# A minibinder along a strand of a DUF960 protein

A tyrosine on a strand, flanked by a lysine and an arginine, marked this site on a DUF960 domain-containing protein from Listeriaceae. All the structures and binding outcomes here were computed, not measured.

Target: MAKSKLFCHGKRRESHKMPPKYRTRAIDAEIPFEIQDILWQLFTILKQSQKPIDYLHVFELSIEPETQRQTIYHRQEVPAYKKTVHATLTTTKPIHHTIWIIEEADYLMMLFPSDY

Starting 69-residue binder: QRLSREERYEALLREFRRAFIRLLESGEIGEIAALFEEILELAREAGFDPEEVYREMLRFPNMVQRVPQ

Predicted starting complex, target first:
């Protein structure tokens, strides 16, 4: 399993190597949780690959014309990484947006470029 | 190398945001007012408009939400 939770009462999330996650109010208002969760999963997968990662991750969300699935193009500059995934959404319609995740030393934040 | 005025302004706001998050995560909510005062003092010393810096600082607490783990 990629992660485990550890609690004081028997289970506890092990998070001392993962900064706390934040999002802007605009993200919360405009981006369905289903899509937010996918973006966090993509970020986490890359971070757990044990490679150094960039502080800025860009997600380009678009709608696949033939299938109407959510296309997500995840990229960072240093080290160079680009990956496209096509997700079948279960509770939401696909959307067109650009979304960032930034990694500061003390936190992670999902935001729109306009929030920066 | 000498940082530009814009780079110094951005650095100040970034330090505020990092410190603010550290206080939230540690539960030291009572220290937030002191943090604001400290950053405003640094802003005044650096020649920035403290009212503008205050407004920009306040955007961050009003903008961000913790994502449930």
């Amino acid at each position: 399993m990629a992660k485990s939770k550890l609690f004081c009462h028997g289970k506890r999330r092990e998070s001392h190597k993962m900064p706390p996650k934040y999002r802007t109010r605009a993200i919360d208002a405009e981006i369905p949780f289903e899509i937010q969760d996918i973006l966090w999963q993509l970020f986490t997968i890359l971070k757990q690959s044990q490679k150094p990662i960039d502080y800025l991750h860009v997600f380009e969300l678009s709608i696949e014309p033939e299938t109407q699935r959510q296309t997500i193009y995840h990229r960072q500059e240093v080290p160079a990484y680009k990956k496209t995934v096509h997700a079948t959404l279960t509770t939401t319609k696909p959307i067109h947006h650009t979304i960032w995740i930034i990694e500061e030393a003390d936190y992670l934040m999902m935001l729109f470029p306009s929030d920066y | 190398q000498r940082l530009s005025r814009e780079e110094r302004y951005e650095a100040l706001l970034r330090e505020f945001r990092r410190a603010f998050i550290r206080l939230l995560e540690s539960g030291e909510i009572g220290e937030i007012a002191a943090l604001f005062e400290e950053i405003l003092e640094l802003a005044r010393e650096a020649g920035f408009d403290p009212e503008e810096v205050y407004r920009e600082m306040l955007r961050f607490p009003n903008m961000v939400q913790r994502v449930p783990q």

That tyrosine was the target's Y22, and the binder's I21, L24, V64, R66 and V67 gathered around it. Binder residues 63 to 67 made backbone hydrogen bonds with the target's K21, R23 and R25, while R18 and R22 on the binder's first helix formed salt bridges with target D106. Each trial edited the best design so far, the template.

## The tail and the paired strands

The bottom line on trial 1, L24->I + Q69->N, was essentially unchanged predicted binding. Isoleucine in the first helix only grazed target Y22, where leucine had rested firmly, and the tail residue lost its faint contact with target P20 and K21. The binder's R66 picked up P20, perhaps compensating. The template stayed.

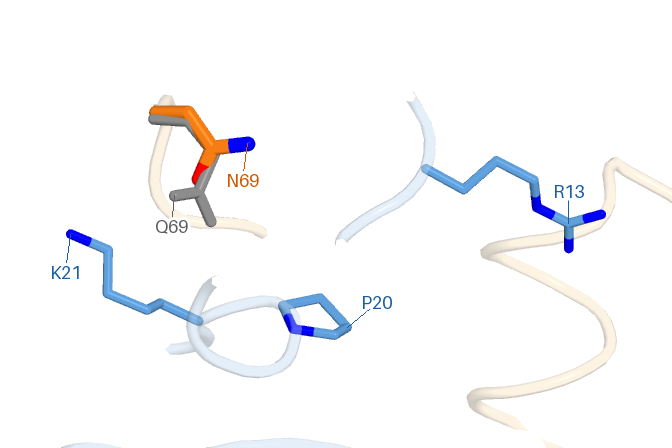
Q69->N near target P20 and K21, with the old side chain gray, the new one orange and target residues blue. The close-ups each come from a single predicted structure, whose polar contacts are dashed; some don't hold up in repeat predictions, and the text doesn't count them.

The thing to know about trial 2, P61->V + Q69->E, was that it strengthened the predicted interaction. Neither new residue held a lasting contact with the target. R66 again reached target P20, and the binder's F60 left target Y107. Replacing proline may have eased the third helix, but the contacts did not explain the gain. This became the template.

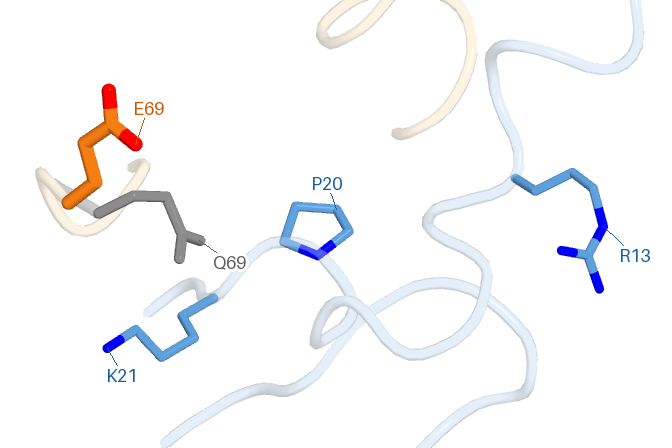
Q69->E with target R13, P20 and K21.

In trial 3, the N62->D + M63->Q + Q65->I variant was predicted to lose affinity. At the end of the third helix, D62 kept the backbone hydrogen bond to target R25, and Q63 traded packing against target D115 for a hydrogen bond to its backbone. On the strand, isoleucine preserved the pairing but could not make glutamine's side-chain hydrogen bond to target R23, a possible cost.

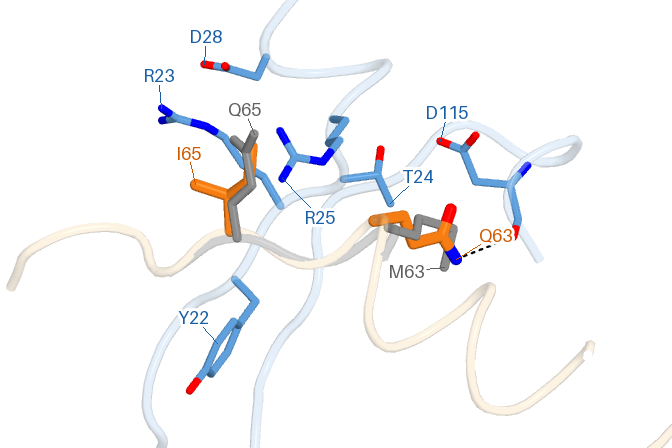
Q65->I and M63->Q with target R23, T24, R25, D28 and D115.

Trial 4, R17->V + R59->G + V64->Y, was expected to lower affinity sharply, and the binder could not be placed reliably. R17 had skimmed target Y107, R59 had bonded to the backbone of target D115, and V64 had sat against target Y22 and M109. Tyrosine may have been too bulky there, though the edits could not be separated.

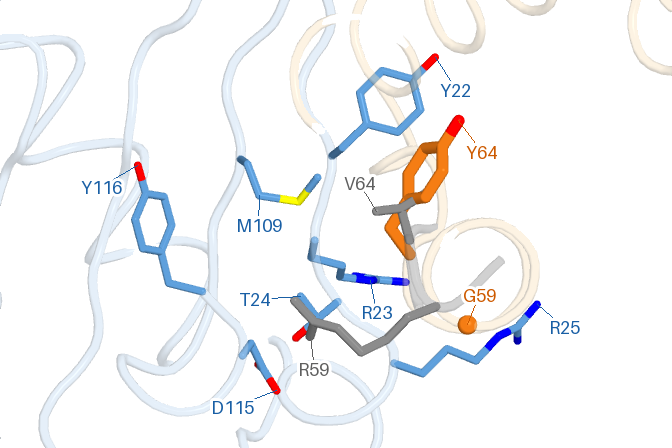
V64->Y and R59->G with target Y22, M109, D115 and Y116.

## The first helix and the acidic patch

Carrying R17->K + R18->Y, the trial 5 binder underperformed the template in modelled binding. Lysine skimmed target Y107 as arginine had. Y18 hydrogen-bonded to target E104 and leaned on Y107, but the salt bridge to D106 went, as did the one between binder R14 and E104. An aromatic ring seemed a poor exchange for charge opposite these acids.

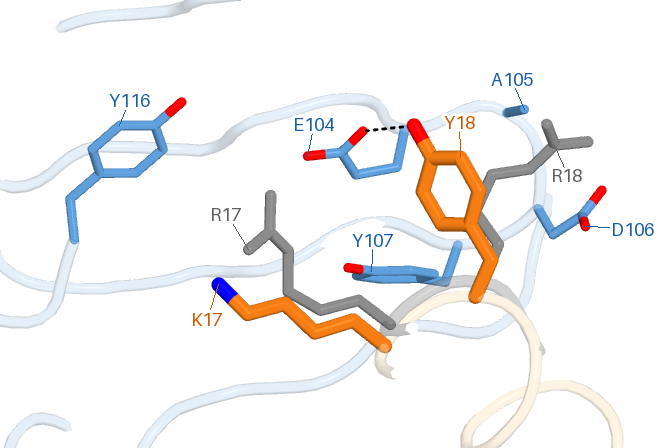
R18->Y and R17->K with target E104, D106 and Y107.

## The strand and the third helix

Put simply, V67->A + P68->E in trial 6 made the predicted grip much looser. Just past the binder's strand, valine had touched target K21, Y22, R23 and W40. Alanine kept the backbone bond to K21 but fell short of R23 and W40. E68 lost proline's light touch on R23, and binder Q65 lost its side-chain bond there. Less packing and a floppier tail could both have contributed.

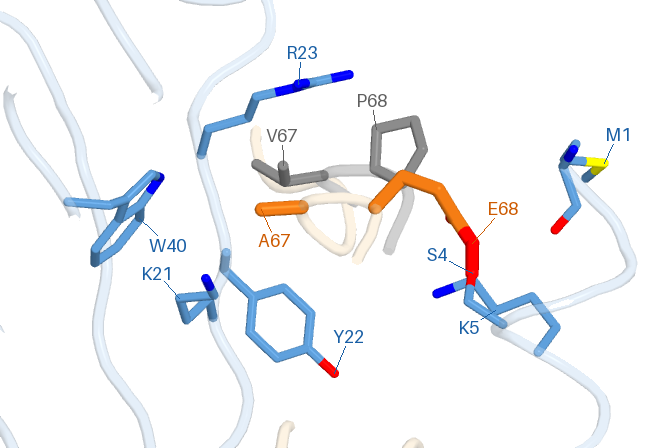
V67->A and P68->E with target K21, Y22, R23 and W40.

For trial 7, L24->V + M63->Y, the bottom line was much poorer predicted binding. The shorter valine hardly reached target Y22. Y63 retained target T24 and the backbone bond to R25 but lost D115, suggesting that a rigid ring fitted less well than a flexible chain.

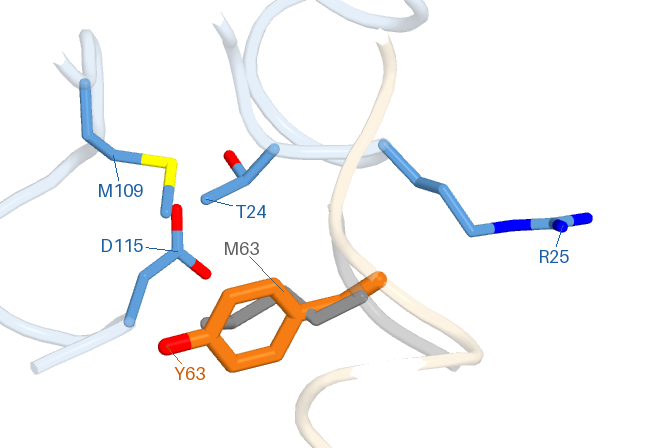
M63->Y with target T24, R25 and D115.

E56->A + Q65->Y, in trial 8, greatly weakened the computed interaction. Position 56, in the third helix, made no stable target contact either way. Tyrosine kept the strand pairing and hydrogen-bonded to target R25, but gave up the side-chain bond to R23 and the contact with D28, apparently an unfavorable trade.

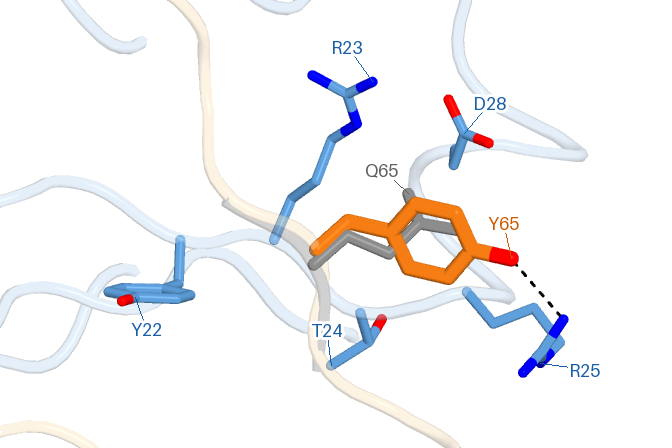
Q65->Y with target R23, R25 and D28.

The trial 9 variant, R17->Y + F60->Y + M63->R, was predicted to lose much of its affinity, and no dependable complex emerged. R17 had skimmed target Y107, F60 had lain against M109, and M63 against T24 and D115. A hydroxyl beside the nonpolar M109, or a positive charge near target R25, might have been responsible.

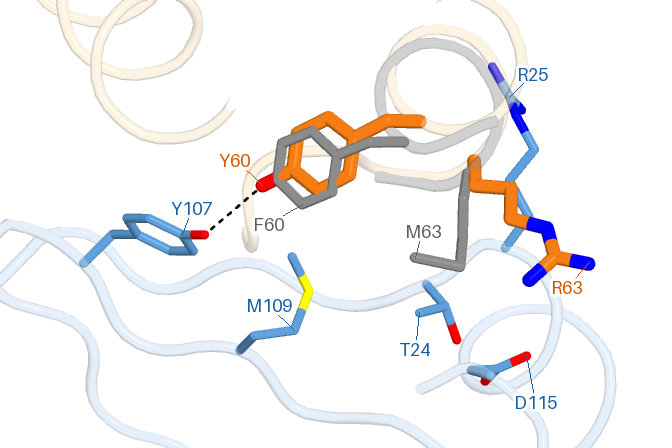
M63->R and F60->Y with target T24, R25, M109 and D115.

Trial 10, E56->R + N62->D + M63->Q, was expected to raise affinity. D62 and Q63 bonded to target R25 and D115 as in trial 3, and R56 brushed Y116 at the target's C terminus. Elsewhere, binder R14 gained target Y55, R18 gained E104 and R59 gained the S114 backbone, although V64 left M109 and Q65 lost D28 and its side-chain bond to R23.

Unlike trial 3, this variant retained Q65 and reversed the charge at 56, which plausibly suited the target's acidic end. Either difference could have mattered. It became the template, with all three edits carried forward.

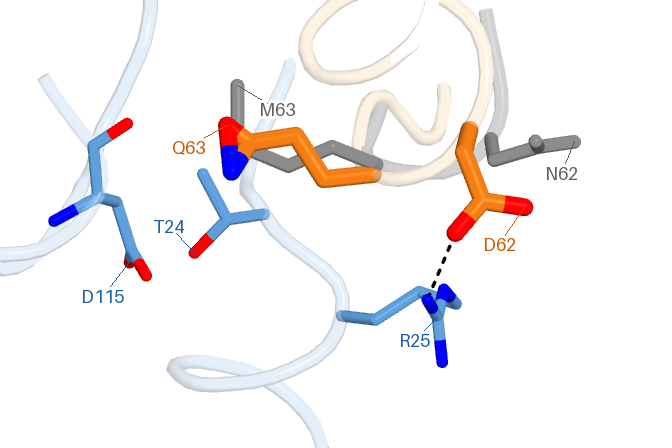
M63->Q and N62->D with target T24, R25 and D115.

## Around the target's tyrosines

With R17->G + L24->Y + Q65->M, the trial 11 binder fell below the new template in predicted binding. R17 had by now been hydrogen-bonding to target Y55 and Y116, which glycine could not do, and binder R18 lost its salt bridge to D106. Y24 still met target Y22, and M65 kept the pairing while adding D28. Lost polar contacts, or glycine loosening the helix, may have outweighed the added packing.

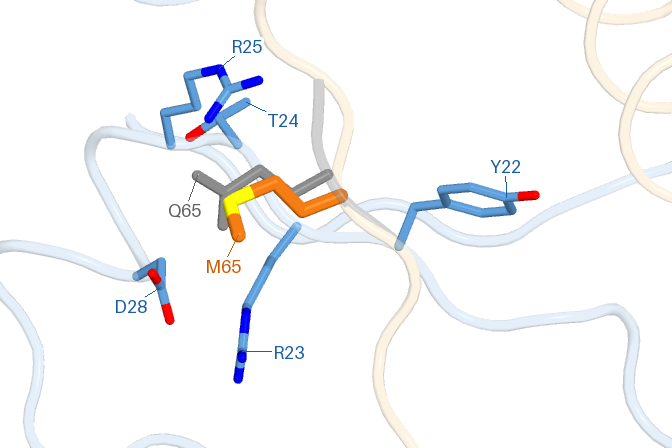
Q65->M with target R23, R25 and D28.

In trial 12, E25->A + V67->I made the binder stick less tightly in the prediction. Alanine, in the first helix, gave up glutamate's hydrogen bond to target Y22 and its contact with P20. Binder L24 also left Y22, and R18 lost its bridge to D106. Isoleucine reached target W40, but apparently that was not enough.

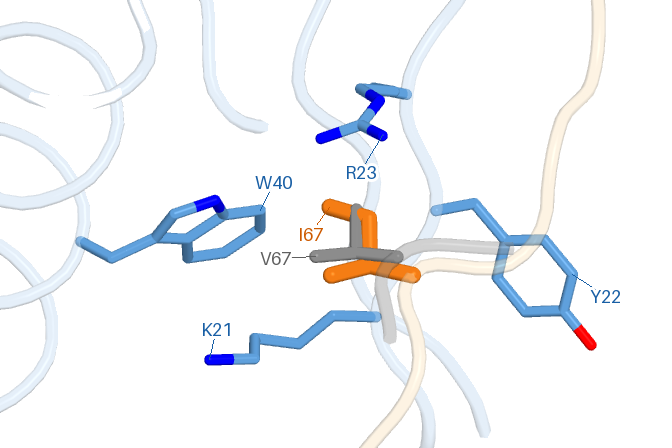
V67->I with target K21, Y22, R23 and W40.

Trial 13, R18->Y + L24->R, came down to far poorer predicted binding. Y18 again touched target E104 and Y107, at the price of salt bridges to E104 and D106. Binder R14 lost E104 and Y55, while R17 moved from bonding Y116 to bridging E104. R24 still lay against target Y22. Together with trial 5, this pointed toward keeping arginine at 18, though neither isolated it.

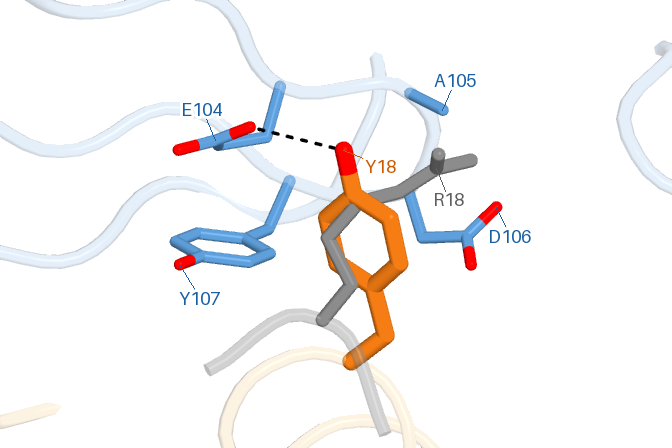
R18->Y with target E104, D106 and Y107.

R14->F + I21->A + R59->E, in trial 14, severely weakened the modelled interaction and left the binder's position uncertain. The edits removed R14's salt bridge to target E104, shrank the side chain lying against Y22 and Y107, and put an acid where R59 had bonded to the backbone of target S114, D115 and Y116. Any of these could have been costly.

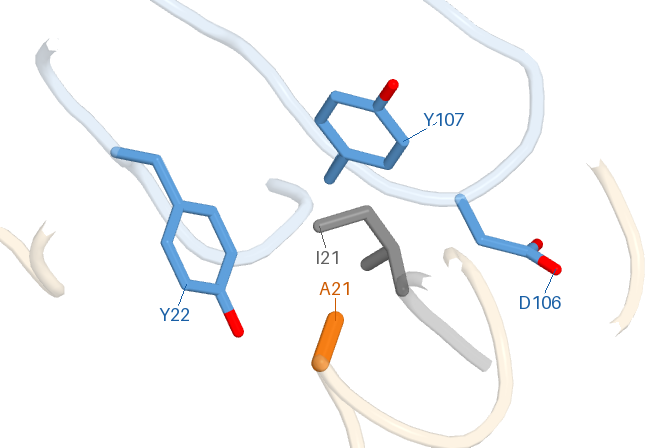
I21->A with target Y22, D106 and Y107.

## The strand and the target's C terminus

The trial 15 variant, Q63->K + Q65->F + R66->E, was predicted to suffer a large loss of affinity, with no trustworthy binding arrangement. Q63 and Q65 had paired with the target's R25 and R23, and R66 had covered P20 and Y22. Changing so much of this segment may have upset the pairing.

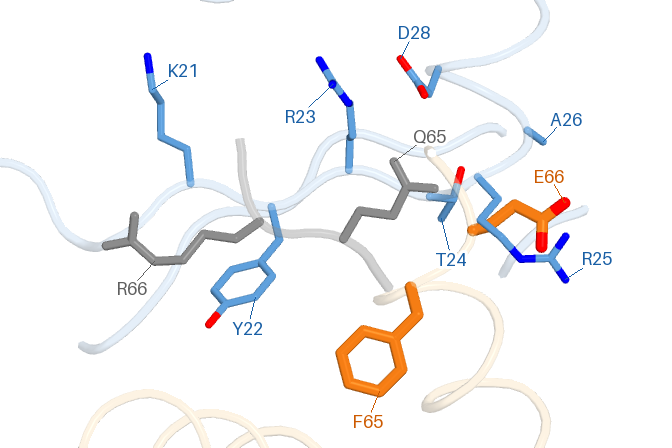
Q65->F and R66->E, laid onto the template's pose, with target Y22, R23, R25 and D28.

Trial 16, E10->M + Q63->K + Q65->N, was expected to lower affinity greatly. M10, in the first helix, touched target Y116 as glutamate had. K63 gained a salt bridge to target D115 but left T24, and the shorter N65 no longer rested against R25. Binder R59 lost its bonds to the target's C-terminal backbone, so the lysine may simply have displaced a better partner.

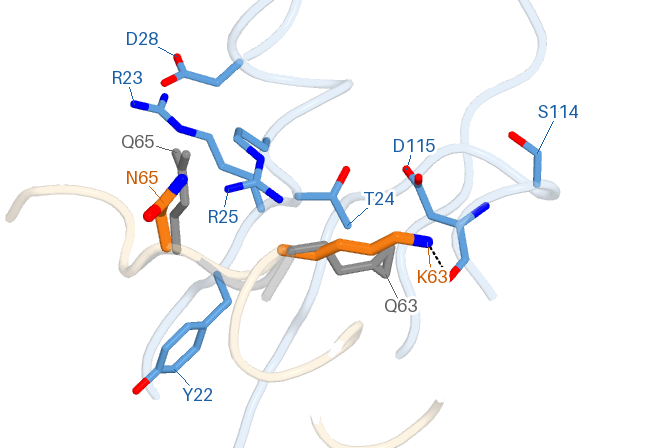
Q63->K and Q65->N with target T24, R25, S114 and D115.

Bearing R17->V + E25->L, the trial 17 binder fell far short of the template in computed binding. V17 settled against target Y107 instead of bonding to Y55 and Y116, and L25 kept P20 but could not hydrogen-bond to Y22. Binder R18 lost its bridge to D106, and R59 its bonds to S114 and D115. Nonpolar side chains seemed poor partners for these tyrosine hydroxyls.

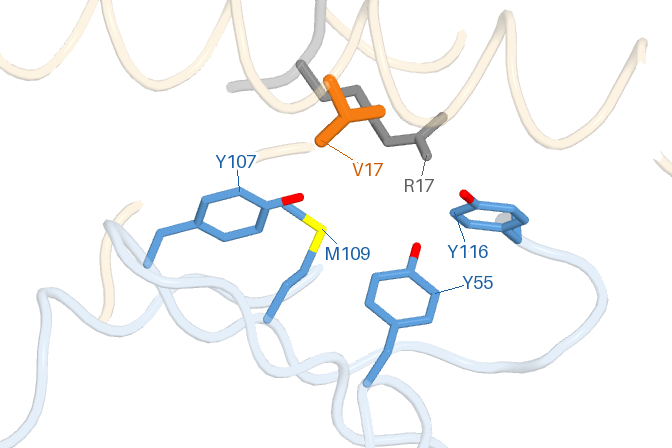
R17->V with target Y55, Y107 and Y116.

## What the target wants

The best design came from trial 10 and carried E56->R + P61->V + N62->D + M63->Q + Q69->E. Its predicted binding was far better than the starting design's, and its interface was modelled with confidence.

Final binder: QRLSREERYEALLREFRRAFIRLLESGEIGEIAALFEEILELAREAGFDPEEVYRRMLRFVDQVQRVPE

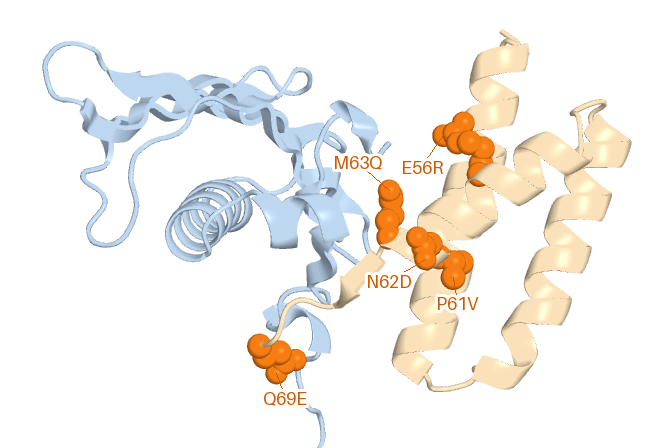
The final complex, with the target pale blue, the binder pale orange and side chains that differ from the start as orange spheres.

Because edits always came in groups, preferences at single positions remained inferences. The predictions favored backbone pairing from binder residues 63 to 67, with glutamines at 63 and 65. Around target Y22, they favored aliphatic I21, L24, V64 and V67, with R66 alongside and E25 accepting a hydrogen bond, while F60 covered target M109. They also favored arginines: at binder 14, 18 and 22 facing target E104 and D106, at 17 for Y55 and Y116, and at 59 for the C-terminal backbone.

The predictions argued against aromatic rings at binder 18 and 63 to 65, lysine or arginine at 63, alanine at 21 or 67, and nonpolar replacements for R17 and E25.